# Design review of a minibinder against a CopG domain protein

The target is the ribbon-helix-helix protein CopG domain-containing protein from the Patescibacteria group.

Target sequence: MTTLSVPVPPKLEELVNSLVKRGYGANKADVVRKALELLAEEEAIKTVREAQQEVRDGKVLKGDIRRLIKNML

Starting binder sequence: MSRPERLAKFKFNEGIKPYMSEDATEGPIALDGFKKAMEYIMLLMMLRGEVPFDDEEAAKEKFLSIMNKLIDEEEEKAKAKAAAQ

A model of the two together, with the target as the first chain:
């Protein structure tokens, strides 16, 4: 577990407070963690689309799919 | 189905499945973009508590399990299609 200290503008703090009040997260820290989860999801979607373009461009590894995936891990 | 599993399935359906060999055993995988997508999906698994946080091996095992399941499904479809001919 690690802690980030992030100064925020008053308007952003009010947004975080309102999200706690509405039940989006259990507390301010939970709201922030959920926002980071959403950002990670957006980045994952973006990289999936980039990979599709790589395949269309022929920028690929070819071969046994199971072996290729395992070797990238 | 969890959010990271849906993203992994999205990745498979969009980037692997359409380009697989007819027997579903071979095909192209993106050089850079596949690994990047995989890393974000595994991070999301850890963030959502589906695997222990900072347990990279657990995340890899879960990702492989999802991918292998999806590949198994395509292999079974390919075998069934071949048997019907």
């Amino acid at each position: 577990m690690t802690t980030l200290s992030v100064p925020v503008p008053p308007k952003l703090e009010e947004l975080v407070n309102s999200l706690v009040k509405r039940g989006y997260g259990a507390n301010k820290a939970d709201v922030v963690r959920k926002a980071l989860e959403l950002l990670a999801e957006e980045e994952a979607i973006k990289t999936v689309r980039e990979a599709q373009q790589e395949v269309r461009d022929g920028k690929v590894l070819k071969g046994d799919i199971r072996r290729l995936i395992k070797n990238m891990l | 189905m969890s959010r990271p599993e849906r993203l992994a399935k999205f990745k498979f359906n969009e980037g692997i499945k359409p380009y697989m060999s007819e027997d579903a055993t071979e095909g192209p995988i993106a050089l850079d973009g596949f690994k990047k997508a995989m890393e974000y999906i595994m991070l999301l698994m850890m963030l959502r508590g589906e695997v222990p946080f900072d347990d990279e091996e657990a995340a890899k095992e879960k990702f492989l399990s999802i991918m292998n399941k999806l590949i198994d499904e395509e292999e079974e479809k390919a075998k069934a299609k071949a048997a019907a001919q």

All structures and binding outcomes here are computed predictions, not assay measurements.

1. L31R leaves predicted affinity essentially unchanged. This binder loop residue keeps its backbone hydrogen bonds to target Glu54 and Lys59, while its packing extends from Leu61 to Lys59 and Val60. The backbone may matter most here. The starting design remains the current lead.

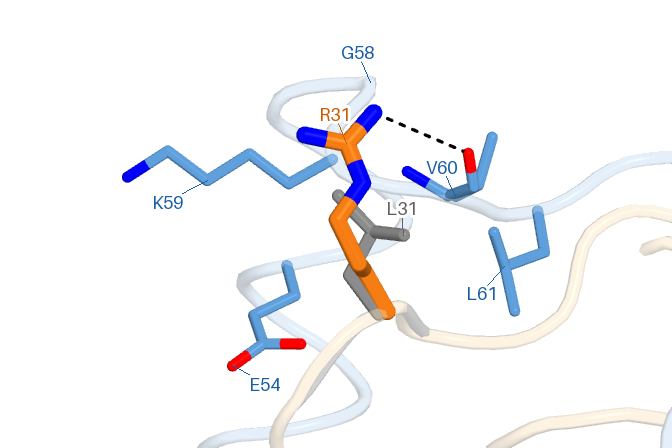
L31R beside target Glu54 and Lys59 to Leu61, with the old side chain gray, the new one orange and target residues blue. Only one of the repeated predictions is pictured each time, with dashes for its possible hydrogen bonds; a bond that most other predictions lack is treated as absent in the text.

2. A30N is a far poorer predicted binder. Ala30, on the binder's strand, rests against target Ala51 and Glu54, whereas the mutant cannot be placed reliably. A larger, polar side chain probably fits badly so close to the target helix.

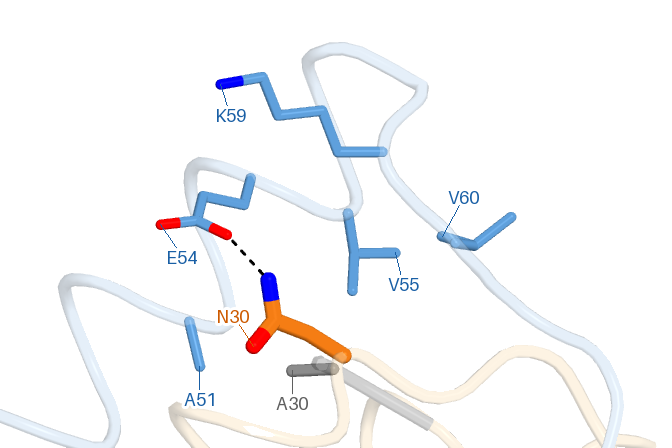
A30N with target Ala51, Glu54 and Val55.

3. P28D makes little difference to the modelled interaction. Aspartate preserves this strand position's contact with target Val60 and adds a salt bridge to Lys62, perhaps too exposed to water to contribute much. It is not kept.

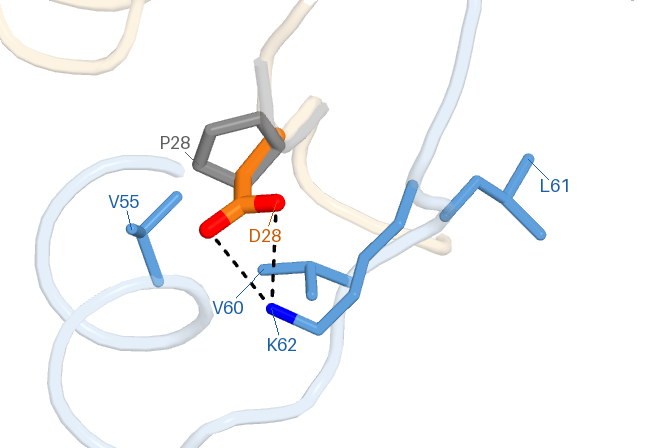
P28D near target Val60 and Lys62.

4. G27Y is predicted to diminish binding. The binder's Gly27 pairs backbone to backbone with target Gly63, and no dependable arrangement emerges with tyrosine. The strand may need glycine's small size or conformational freedom.

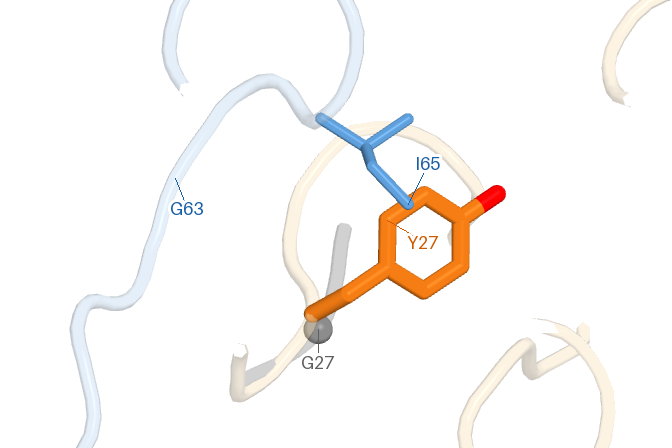
G27Y alongside target Gly63 and Ile65.

5. With A37T, predicted affinity increases greatly. In the binder's second helix, alanine touched target Thr47 and hydrogen-bonded to it through the backbone. Threonine bonds to Thr47 and reaches Val48, suggesting that its hydroxyl and methyl groups suit this mixed polar and nonpolar patch. Among other shifts, binder Glu14 gains a salt bridge to target Arg49. This mutant becomes the current lead.

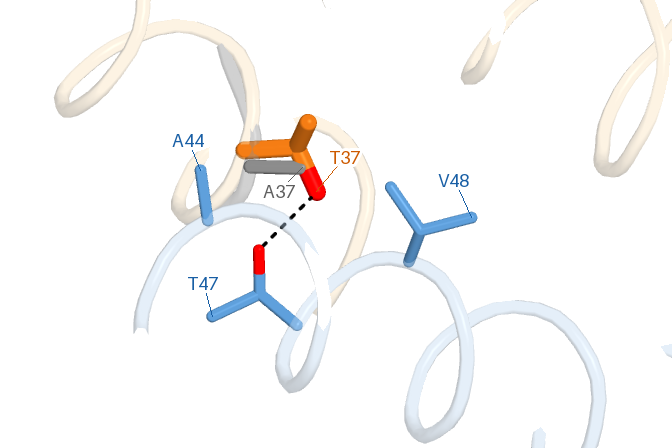
A37T with target Ala44, Thr47 and Val48.

6. D32F weakens the modelled interaction. The substitution removes a negative charge from the binder loop near target Glu54 and retains the backbone hydrogen bond, so local contacts do not explain the decline. Elsewhere, binder Asn68 loses its hydrogen bond to target Arg66.

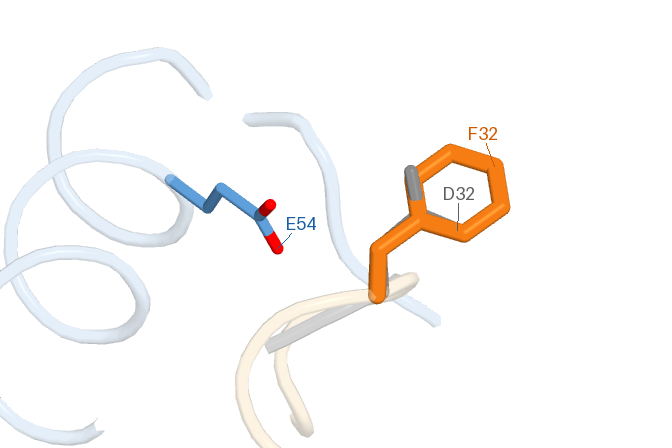
D32F next to target Glu54.

7. F10E+K35T+D72Q sharply decreases predicted affinity. In the current lead's helices, Phe10 lies against target Val48, Lys35 grazes target Met72, and Asp72 forms a salt bridge with target Arg66. The mutant's placement is uncertain. Putting charge on a hydrophobic patch and removing an ion pair could both hurt, but their effects cannot be separated.

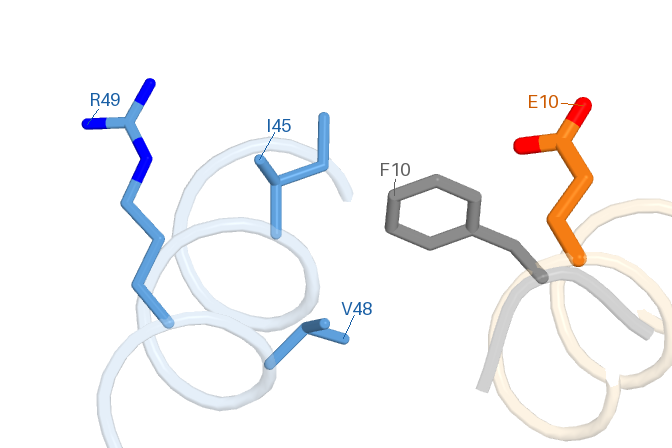
F10E with target Ile45, Val48 and Arg49.

8. K11L+P28Y+D32F is a better predicted binder. Leu11, in the binder's first helix, retains contact with target Val48. Binder Tyr28 covers target Lys62 as well as Val60, and binder Phe32 now leans on target Glu54. Broader nonpolar packing may explain the gain, though no substitution can be singled out, and D32F alone was unfavorable. All three join A37T in the current lead.

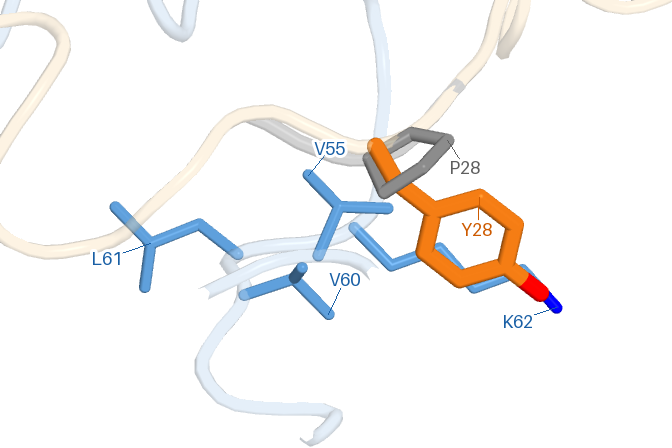
P28Y near target Val60 and Lys62.

9. Predicted affinity holds steady with N68D. In the binder's third helix, a hydrogen bond to target Arg66 becomes a salt bridge. Binder Asp72 and Glu75 already pair with that arginine, so another acid may add little. Asn68 stays.

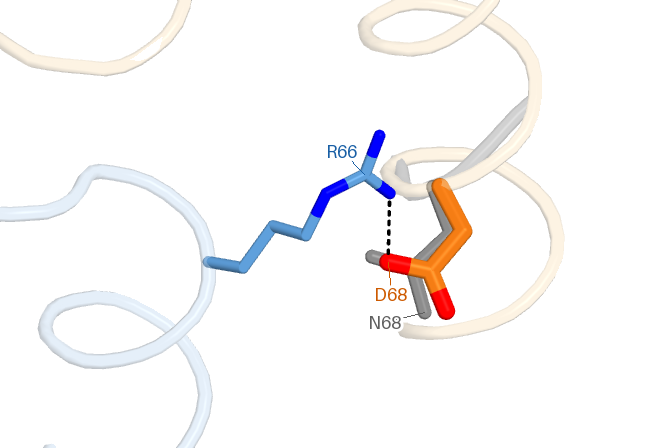
N68D beside target Arg66.

10. Y28F makes the modelled interaction much weaker. The binder's tyrosine lay across target Val60 and Lys62, but without its hydroxyl the complex cannot be modelled with confidence. The contacts offer no clear reason, since proline and aspartate were both tolerated here earlier.

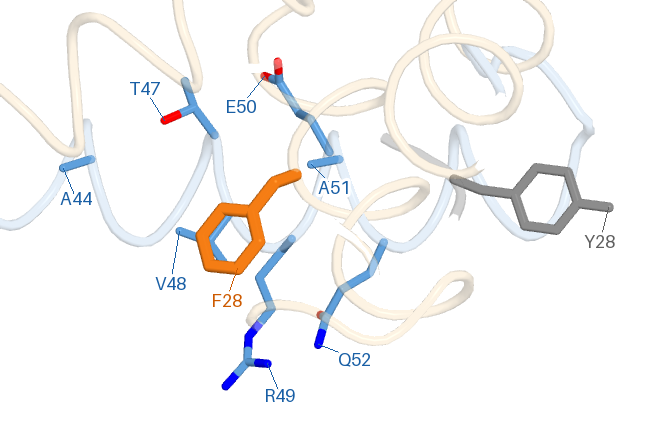
Y28F, laid onto the earlier design's pose, with target Ala44 and Thr47 to Gln52.

11. F10L+E22K+N68D is predicted to diminish binding severely. Binder Phe10 covered target Ile45 and Val48, binder Asn68 bonded to target Arg66, and the binder's loop residue Glu22 had no lasting partner. The mutant's contacts are unresolved. Because N68D alone was neutral, suspicion falls on F10L, E22K or the combination.

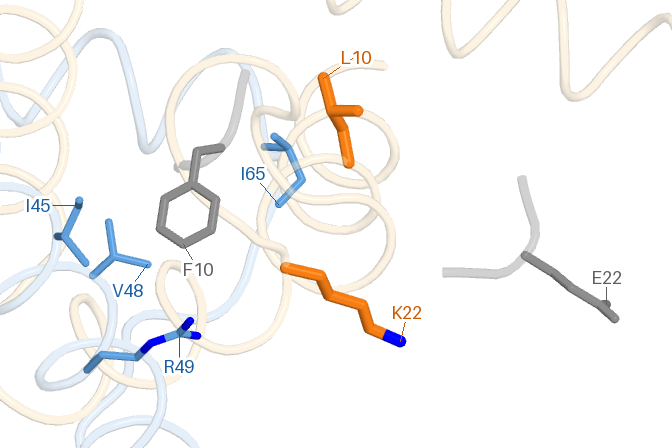
F10L and E22K, laid onto the earlier design's pose, with target Ile45, Val48, Arg49 and Ile65.

12. A30I+L31F+I71L is a much poorer predicted binder. Binder Ile30 keeps target Ala51 but trades Glu54 for Val55. Binder Phe31 retains its backbone bonds while losing packing against target Lys59 and Val60, and binder Leu71 keeps the same partners. Given A30N, crowding at position 30 is a plausible but unproven cause.

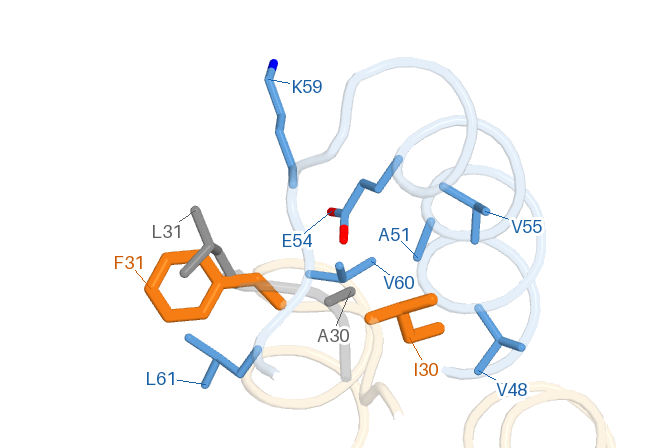
A30I and L31F with target Ala51, Glu54, Val55 and Lys59 to Leu61.

13. K60L is predicted neither to boost nor to diminish binding. This third-helix position largely lets go of target Leu73, while binder Lys35 and Glu39 come into contact with it, possibly compensating. The current lead stands.

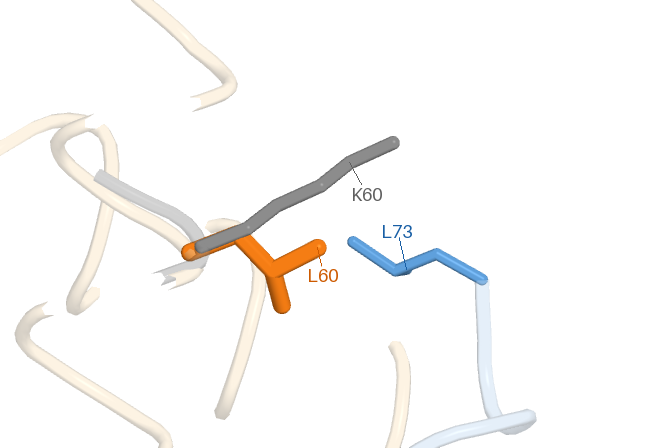
K60L near target Leu73.

14. With R48A, the modelled interaction stays about as strong. The binder's second helix loses its salt bridge to target Glu37, but binder Arg3 and Arg6 form new ones to target Glu37 and Glu41, respectively. This acidic patch seems to accept alternative partners. Arg48 is retained.

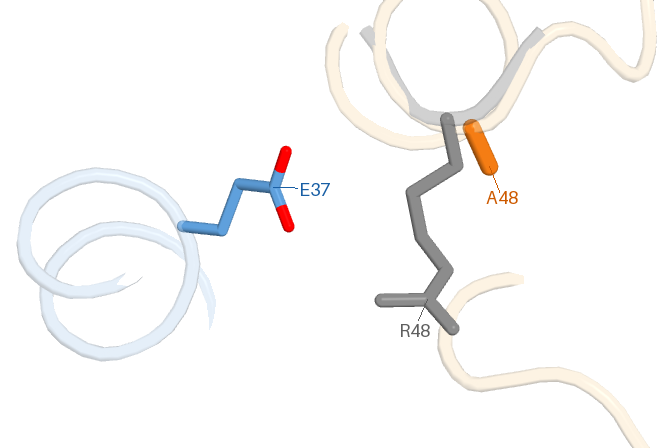
R48A beside target Glu37.

15. E14L+E26M+Y28L decreases predicted affinity steeply. Binder Glu14 engaged target Val48, Arg49 and Gln52, while the binder's strand residues Glu26 and Tyr28 together covered target Val60, Lys62 and Gly63. No trustworthy complex emerges. Leucine can replace neither glutamate's polar bonds nor tyrosine's flat ring, but the responsible substitution is unknown.

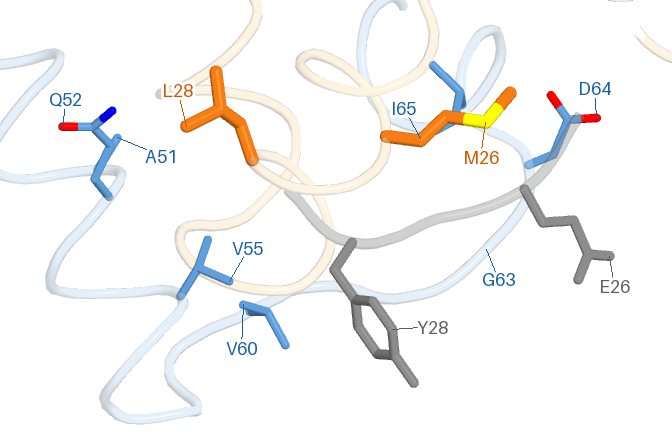
E26M and Y28L, laid onto the earlier design's pose, with target Val55, Val60 and Gly63 to Ile65.

16. K36L leaves predicted binding about the same. Leucine preserves this second-helix position's packing against target Thr47 but gives up the salt bridge to Glu50, which therefore looks dispensable. The substitution is not carried forward.

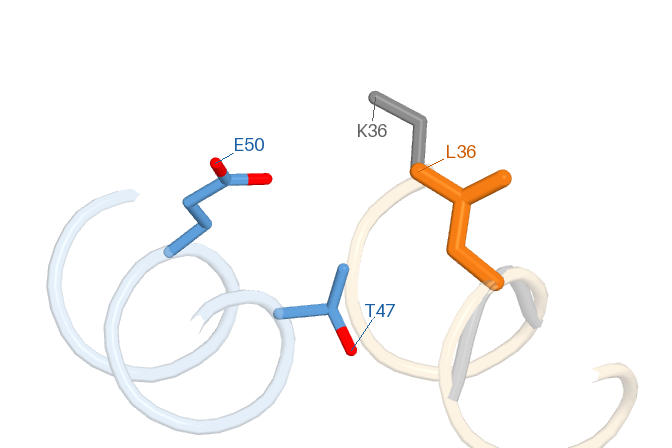
K36L with target Thr47 and Glu50.

17. F10V+E26H+L44V is a comparable predicted binder to the current lead. Binder Val10 only brushes target Ile45 and Val48, and binder Val44 no longer reaches target Glu37. New contacts from binder His26 to target Asp64 and from binder Leu7 to target Ile45 may offset this. The mutant is not adopted, but suggests that position 10 can do without a ring.

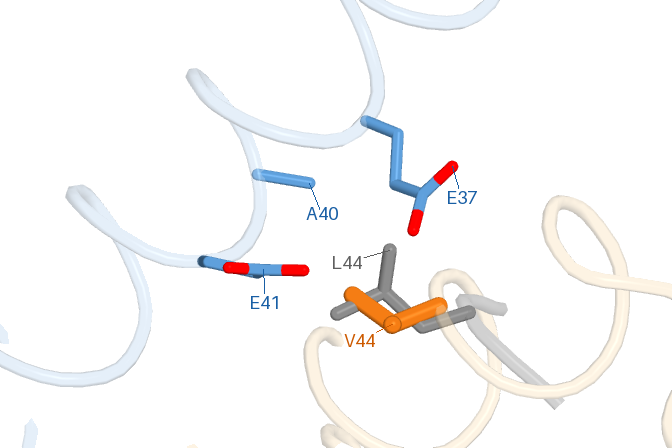
L44V with target Glu37, Ala40 and Glu41.

18. With K36R+L47F+L64G, the modelled interaction gets far weaker. Binder Arg36 touches target Thr47 without bridging to Glu50, and binder Phe47 still meets target Glu37. Binder Gly64 loses nearly all of leucine's packing against target Lys70 and Leu73. Since K36L shed the same bridge harmlessly, glycine is a likelier cause, as it may also loosen the third helix, though it was not tested alone.

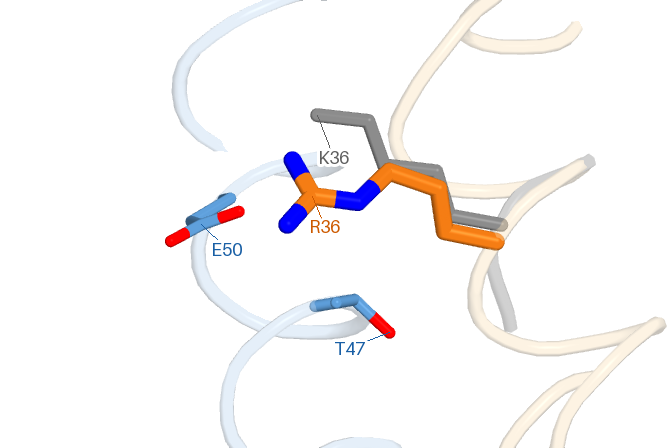
K36R with target Thr47 and Glu50.

The best design overall is mutant 8, which carries K11L+P28Y+D32F+A37T and is a far better predicted binder than the start.

Final binder sequence: MSRPERLAKFLFNEGIKPYMSEDATEGYIALFGFKKTMEYIMLLMMLRGEVPFDDEEAAKEKFLSIMNKLIDEEEEKAKAKAAAQ

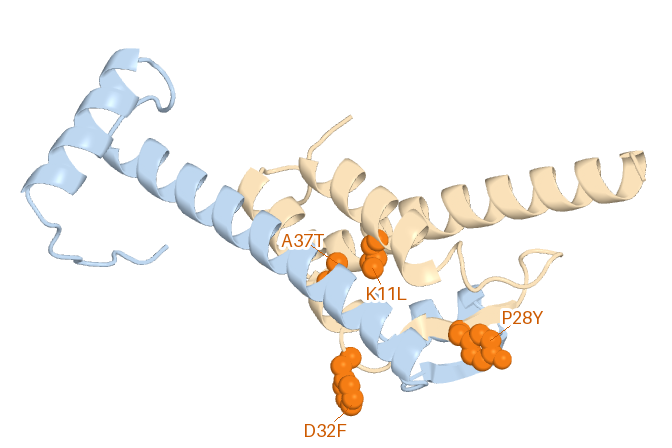
The final complex, with the target pale blue, the binder pale orange and side chains that differ from the start as orange spheres.

The predictions favor a binder whose residues 25 to 31 pair through the backbone with target Lys59 to Ile65, with small Gly27 and Ala30 where the fit appears close. Binder Thr37, facing target Thr47 and Val48, is the only gain traced to a single substitution. Binder Leu11, Tyr28 and Phe32 are favored as a set, within which phenylalanine cannot replace the tyrosine.

Around these, the models place hydrophobic binder side chains at positions 10 and 11 against target Val48, and at 29, 34, 38 and 64 along target Ile65 to Leu73. Binder Glu14 and Asp72 complement target Arg49 and Arg66, though neither was tested alone. Adding salt bridges at binder positions 28 or 68, or removing them at 36 or 48, hardly changes predicted affinity. The predictions argue against enlarging binder positions 27 and 30 and, more tentatively, against an acid at 10 or glycine at 64.